A binder for this site on an RNA methyltransferase from Haemonchus contortus faced a mixed chemical problem: covering a patch of aromatic and aliphatic side chains while accommodating the exposed backbone groups and positive charges around it. Every structure and change in binding described here was computed, and none was measured.

Target sequence: MSELHLLEDRISPDLIILLSSYPRIHNKLFVAALDWGTARYRKTHYIRRGRFTSVPAVPSEYFADPARLKTIQFHYVEDLPLEKAAELSLDSRVRADETLIIVECDVNSYLGEQATANTLALLASFSRHSRRSIVSFPYCEDLLNIASLFTKHIFIVSNDGNLKNIQD

Starting design, a helical minibinder of 72 residues: MKKIKKRILRKFAELDKEIDEFSSAFISAFDLIKEKGDDVDEDDLEALQKVAWLLYMNFGVDPEEILYGEDD

A model of the two together, with the target as the first chain:
Amino acid sequence: MSELHLLEDRISPDLIILLSSYPRIHNKLFVAALDWGTARYRKTHYIRRGRFTSVPAVPSEYFADPARLKTIQFHYVEDLPLEKAAELSLDSRVRADETLIIVECDVNSYLGEQATANTLALLASFSRHSRRSIVSFPYCEDLLNIASLFTKHIFIVSNDGNLKNIQD
Amino acid sequence: MKKIKKRILRKFAELDKEIDEFSSAFISAFDLIKEKGDDVDEDDLEALQKVAWLLYMNFGVDPEEILYGEDD
Repeated sequence: MSELHLLEDRISPDLIILLSSYPRIHNKLFVAALDWGTARYRKTHYIRRGRFTSVPAVPSEYFADPARLKTIQFHYVEDLPLEKAAELSLDSRVRADETLIIVECDVNSYLGEQATANTLALLASFSRHSRRSIVSFPYCEDLLNIASLFTKHIFIVSNDGNLKNIQD
Repeated sequence: MKKIKKRILRKFAELDKEIDEFSSAFISAFDLIKEKGDDVDEDDLEALQKVAWLLYMNFGVDPEEILYGEDD
């Protein structure tokens, strides 16, 4: 079970940052996307560099319900997933209520200080009301420092997949 | 089960010349379907569901059409 679903609505984390050395982080991100997609008007944009080579490991009951899968639009970029996320965050069709943006980053996804800060600012602004963003990034102190300017919802994901808010 | 297999094979044919972009999981599922032919049973259902999911995740093929569609 993904711990991401345990975040309370009244705290309503608008922008969530996962600093992760966990090699199967895509399993948690995929479950979050499937859980978001409870109705056709809930959309997820899932952004990563490479195509999925296998279906992420999710509870088997999800396979009986392909309608949830259809709420997820996959964006496979060649180089910079954060740039694609910034683009989507400004798209009026994406900004419709009840949209989740998921960005799965790797070590090569860092844009430098200014561009990363600009992108996280856009995602924080996007992530209000009925919208949410989740950015997964390998542990990086520069990203941690920048992200702290825009959200308190920053979690370390350990090698065994446990989430711990960095402020605990 | 046989209908799901037929729909998957049809979609693979429509996607020809892109086999190099398939993962080993795709290739293994494709080989399973071709090897077993009509012998695909209920224990293989999850594998077929995953193929339908991968077809959507990578190529936008509607998984409900594969899993629940009607043949003409």

Each candidate was made from, and compared with, the running best, initially the starting design. Mutations always refer to the binder.

The first candidate, E46K/Q49R, changed two residues in the binder's fourth helix that rested against target F63. Predicted binding was essentially unchanged, and the pair was not kept. K46 had no stable contact and R49 only grazed F63, suggesting that the original contacts contributed little.

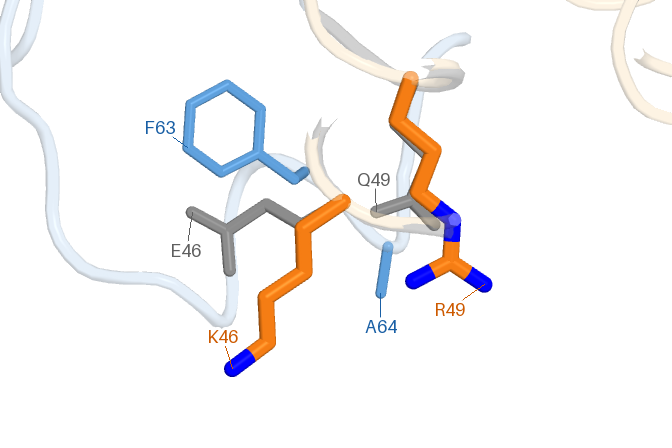
Q49R and E46K beside target F63 and A64, with old side chains in gray, new ones in orange and target residues in blue. In every panel, a dashed line is a polar contact in that particular model; a bond that most other predictions lack is treated as absent in the text.

K50L/Y56K altered the same helix. K50 had touched target V55 and F63, while Y56 lay against target L69, K70 and F74 and hydrogen-bonded to the backbone of K70 and I72. Computed binding went down sharply, and no reliable complex emerged. Replacing an aromatic ring with a positive charge beside target K70 was a plausible cause, though not an isolated one.

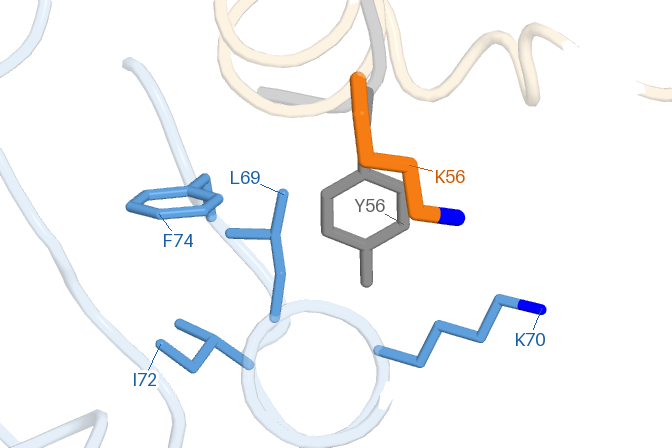
Y56K among target L69, K70, I72 and F74.

D38E/Y68F combined a loop position lacking stable target contact with a fifth-helix tyrosine that touched target P66 and hydrogen-bonded to the backbone of A64. The pair was predicted to be harmless, but was not adopted. F68 still met P66, so the hydroxyl's bond appeared dispensable.

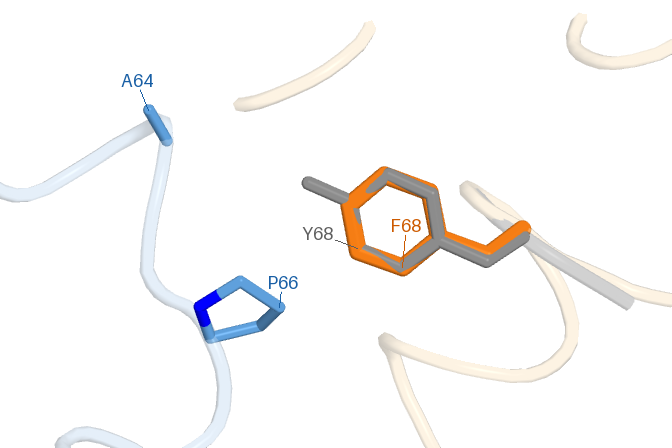
Y68F next to target A64 and P66.

S23L/D62S changed two loop residues: S23 had touched target T53 and bonded to its backbone, and D62 had formed a salt bridge with target K70. Predicted binding was greatly reduced. L23 lost its hold on T53, S62 merely brushed K70, and contacts shifted elsewhere, with binder P63 leaving target P66. New contacts, including a hydrogen bond from binder N58 to target Y76, apparently could not make up for the lost polar links.

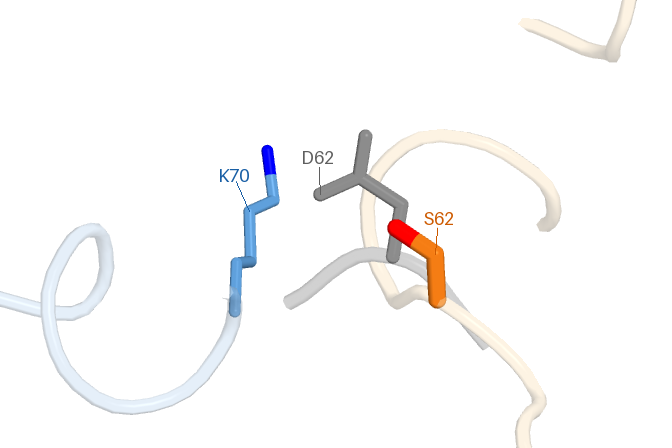
D62S with target K70.

Next came K50Y/M57Y in the fourth helix. K50 had lain against target V55 and F63; M57 had nestled among target F30, F52, V55 and F74, its backbone bonding to Y76. The pair was predicted to be very harmful, and the binder could not be placed with confidence. A rigid ring may have fitted poorly where flexible methionine sat, although Y50 could also have contributed.

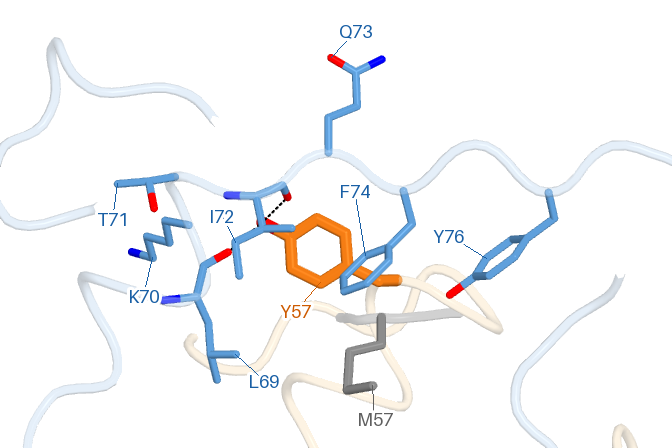
M57Y with nearby target residues, including L69, I72, F74 and Y76.

K50I/N58D replaced the same lysine together with N58, which touched target R51, bonded to it through its own backbone, and also bonded to the backbone of target F52. Computed binding fell steeply, leaving no trustworthy arrangement to inspect. Aspartate might seem a good partner for arginine, but it lacks asparagine's side-chain hydrogen-bond donor, which may have been part of the cost.

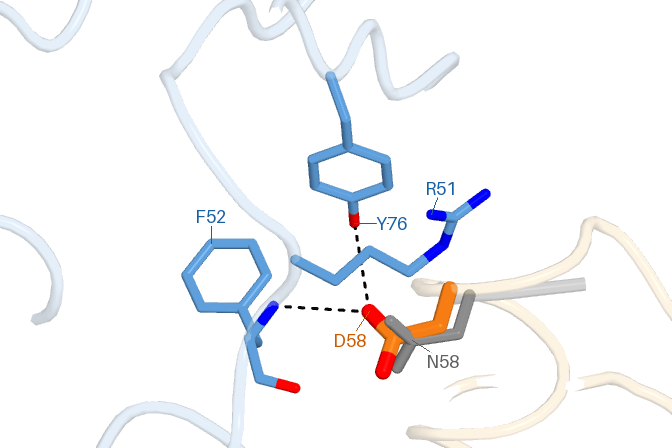
N58D near target R51, F52 and Y76.

N58Y/P63S again changed the asparagine facing target R51 and F52, now with a fifth-helix proline that touched target P66 and K70. This was predicted to impair binding severely, and the binder's position became uncertain. Both replacements of N58 removed a compact amide, a possible common cause, but neither was tested alone.

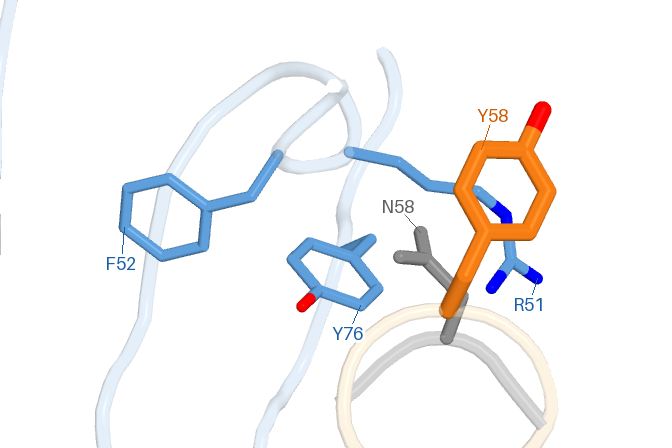
N58Y alongside target R51, F52 and Y76.

F26E/G60Y changed a third-helix residue and a loop residue, neither in steady contact with the target. Predicted binding was improved, and this candidate became the running best. E26 lay against target S54 and hydrogen-bonded to the backbone of V55, while Y60 bonded to the backbone of target F74. Elsewhere, binder F22 reached target T53 and binder W53 reached target P66. Pairing with exposed backbone probably helped, though the gain could not be assigned to either mutation.

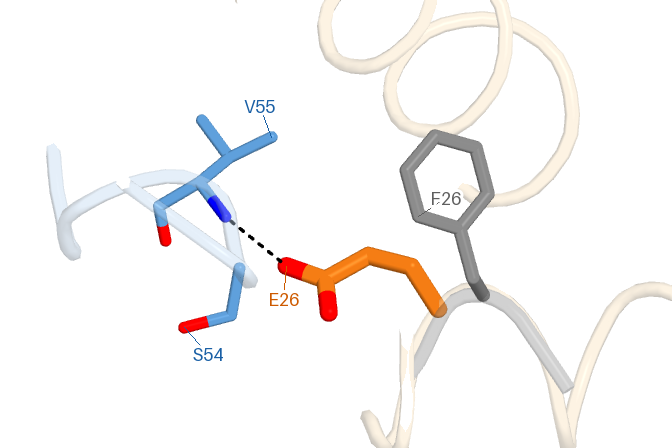
F26E by target S54 and V55, with the old binder laid onto the new pose.

E26L/Y56K removed that new glutamate from target S54 and V55, along with the tyrosine spanning target L69, K70, I72 and F74. Computed binding dropped far below the running best, with no dependable bound structure. Y56K had now accompanied large losses with two different partners, strengthening the suspicion against it, although leucine also could not supply glutamate's side-chain hydrogen bond.

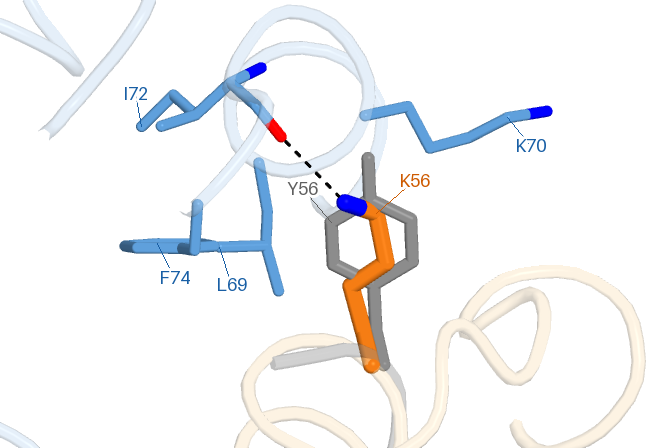
Y56K and target residues L69, K70, I72 and F74.

In E46D/P63R, the glutamate on target F63 was shortened and the proline against target P66 and K70 became arginine. Predicted binding was much reduced, and the new contacts could not be established. Arginine might have been repelled by K70, but serine had also accompanied a large loss here, so proline's compact, rigid shape offered the broader explanation.

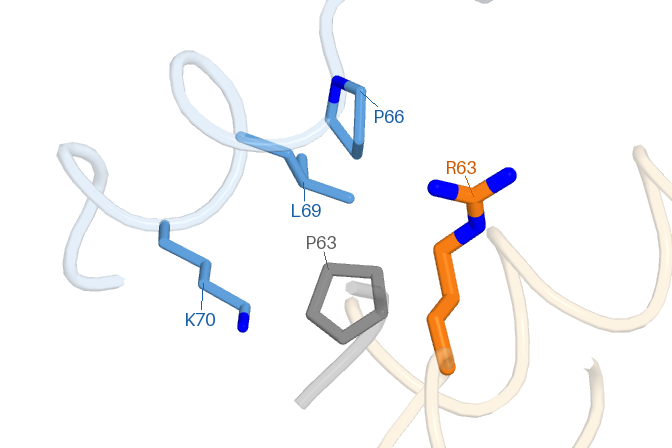
P63R facing target P66, L69 and K70.

E46I/W53V changed that glutamate on target F63 and a fourth-helix tryptophan that touched target F30, L34, V55, Y62, F63, P66 and L69. The combination was predicted to be harmful. I46 made no lasting contact, and V53 reached only V55, F63 and L69. Valine was probably too small to cover the hydrophobic surface that tryptophan had buried.

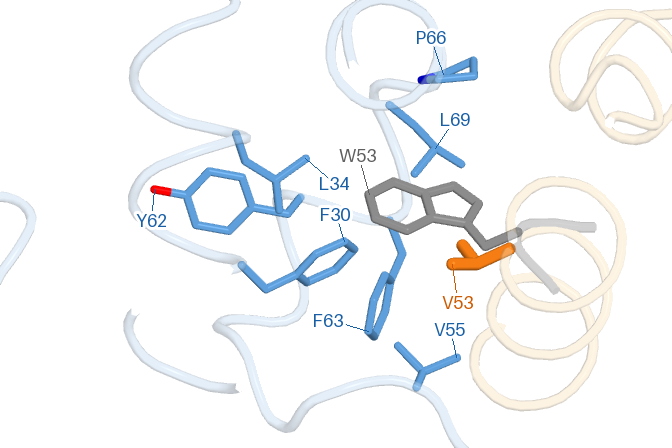
W53V amid target F30, L34, V55, Y62, F63, P66 and L69.

E21L/Q49E involved a second-helix glutamate that skimmed target T53 and a glutamine that, in the running best, both touched target F63 and bonded to its backbone. Computed binding stayed about level, so the running best stood. L21 only brushed target R51 and T53; E49 remained against F63 without the hydrogen bond, which therefore seemed to matter little.

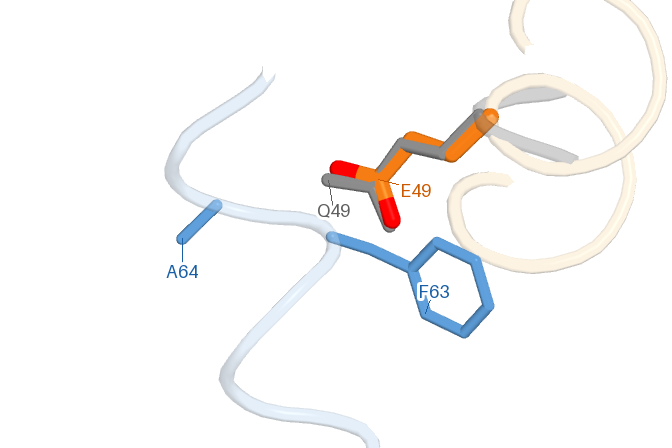
Q49E beside target F63 and A64.

K50L/E64D replaced the lysine on target V55 and F63 and a fifth-helix glutamate that touched target P66, A67 and K70, forming a salt bridge with the last. Predicted binding was reduced. L50 kept both neighbours, whereas D64 kept only the salt bridge, and binder E26 lost its contacts with target S54 and V55. Preserving charge while shortening a side chain may thus have sacrificed useful packing, though the leucine could have shared the blame.

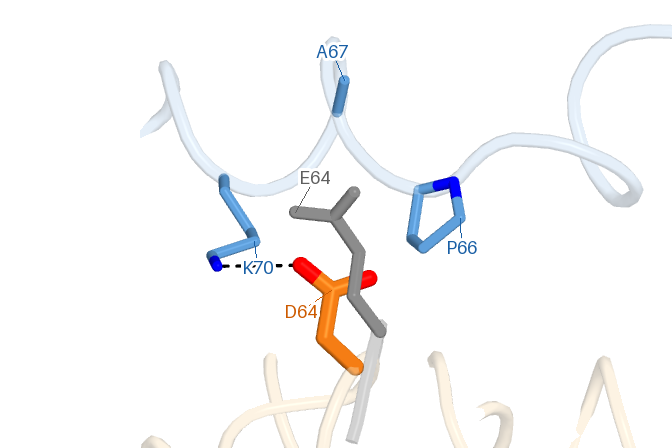
E64D with target P66, A67 and K70.

L32E/E46L exchanged residue types between a third-helix position without stable target contact and the position resting on target F63. Computed binding went up, making this the running best. E32 remained unengaged, while L46 touched target S60 as well as F63; binder Y56 lost its bond to the backbone of target K70. Leucine plausibly suited the aromatic surface better than glutamate. Isoleucine had made no lasting contact there alongside W53V, however, so shape or context may have mattered, and E32 could have contributed indirectly.

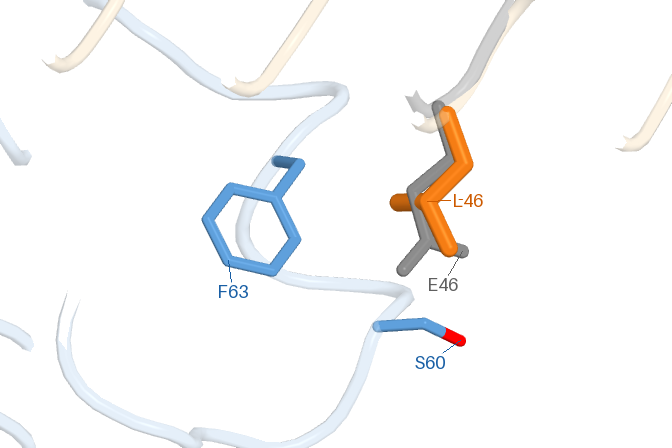
E46L next to target S60 and F63.

K6R/I19Y changed residues in the first and second helices, neither steadily touching the target. The pair was predicted to impair binding and was dropped. Neither replacement engaged the target, so contacts did not explain the result.

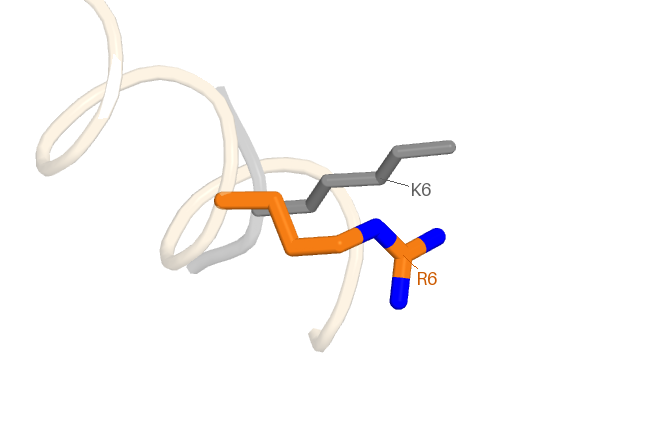
K6R, with no target residue close enough to be drawn.

K34L/V51I altered third- and fourth-helix residues that also lacked stable target contacts. Predicted binding was about the same, and the running best was retained. Neither new side chain engaged the target, while binder K50 gained a contact with target V55 and binder E26 lost one, perhaps an even trade.

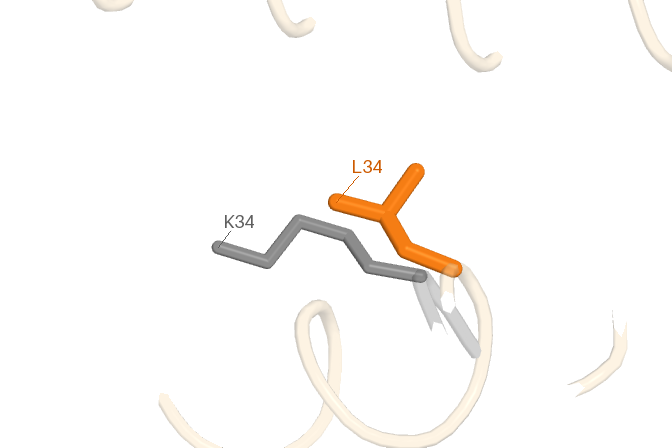
K34L, with no target residue near enough to appear.

The best design overall carried F26E/L32E/E46L/G60Y. Its predicted binding was greatly improved over the start, and its interface was modelled with confidence.

Final sequence: MKKIKKRILRKFAELDKEIDEFSSAEISAFDEIKEKGDDVDEDDLLALQKVAWLLYMNFYVDPEEILYGEDD

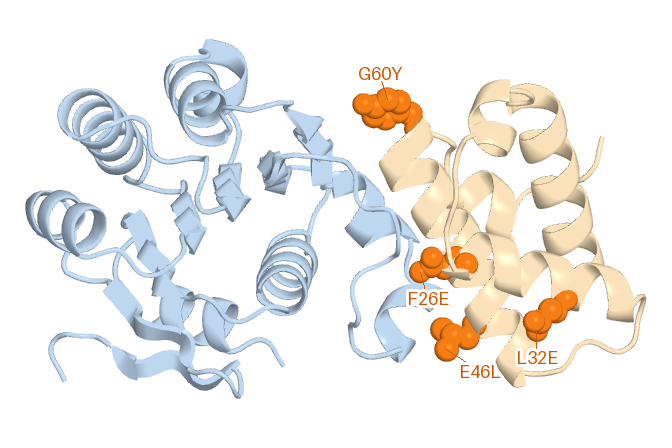
The whole final complex, with the target in pale blue, the binder in pale orange and side chains that differ from the start as orange spheres.

For this target, the predictions favored a hydrophobic core on the binder's fourth helix: a large aromatic at W53, a tyrosine able to pack and hydrogen-bond at Y56, and a flexible nonpolar chain at M57, with L54 alongside and L46 extending the cover over target F63. Around it, they favored polar partners for the target's backbone, notably binder E26 and the amide of N58. Binder Y60 arrived with E26, but its bond was not among the final contacts. Near target P66 and K70, the preferred binder residues were a compact P63 and the acids D62 and E64, the latter long enough to pack as well as pair charges.

Because mutations came in pairs, individual preferences remained inferences. The predictions argued against shrinking binder W53 or E64, putting a rigid ring at 57, replacing N58 or P63, removing the polar links of S23 and D62 together, or bringing positive charge near target K70. Every candidate that replaced binder K50 also lost predicted binding, whereas positions 49 and 68 tolerated the changes tried.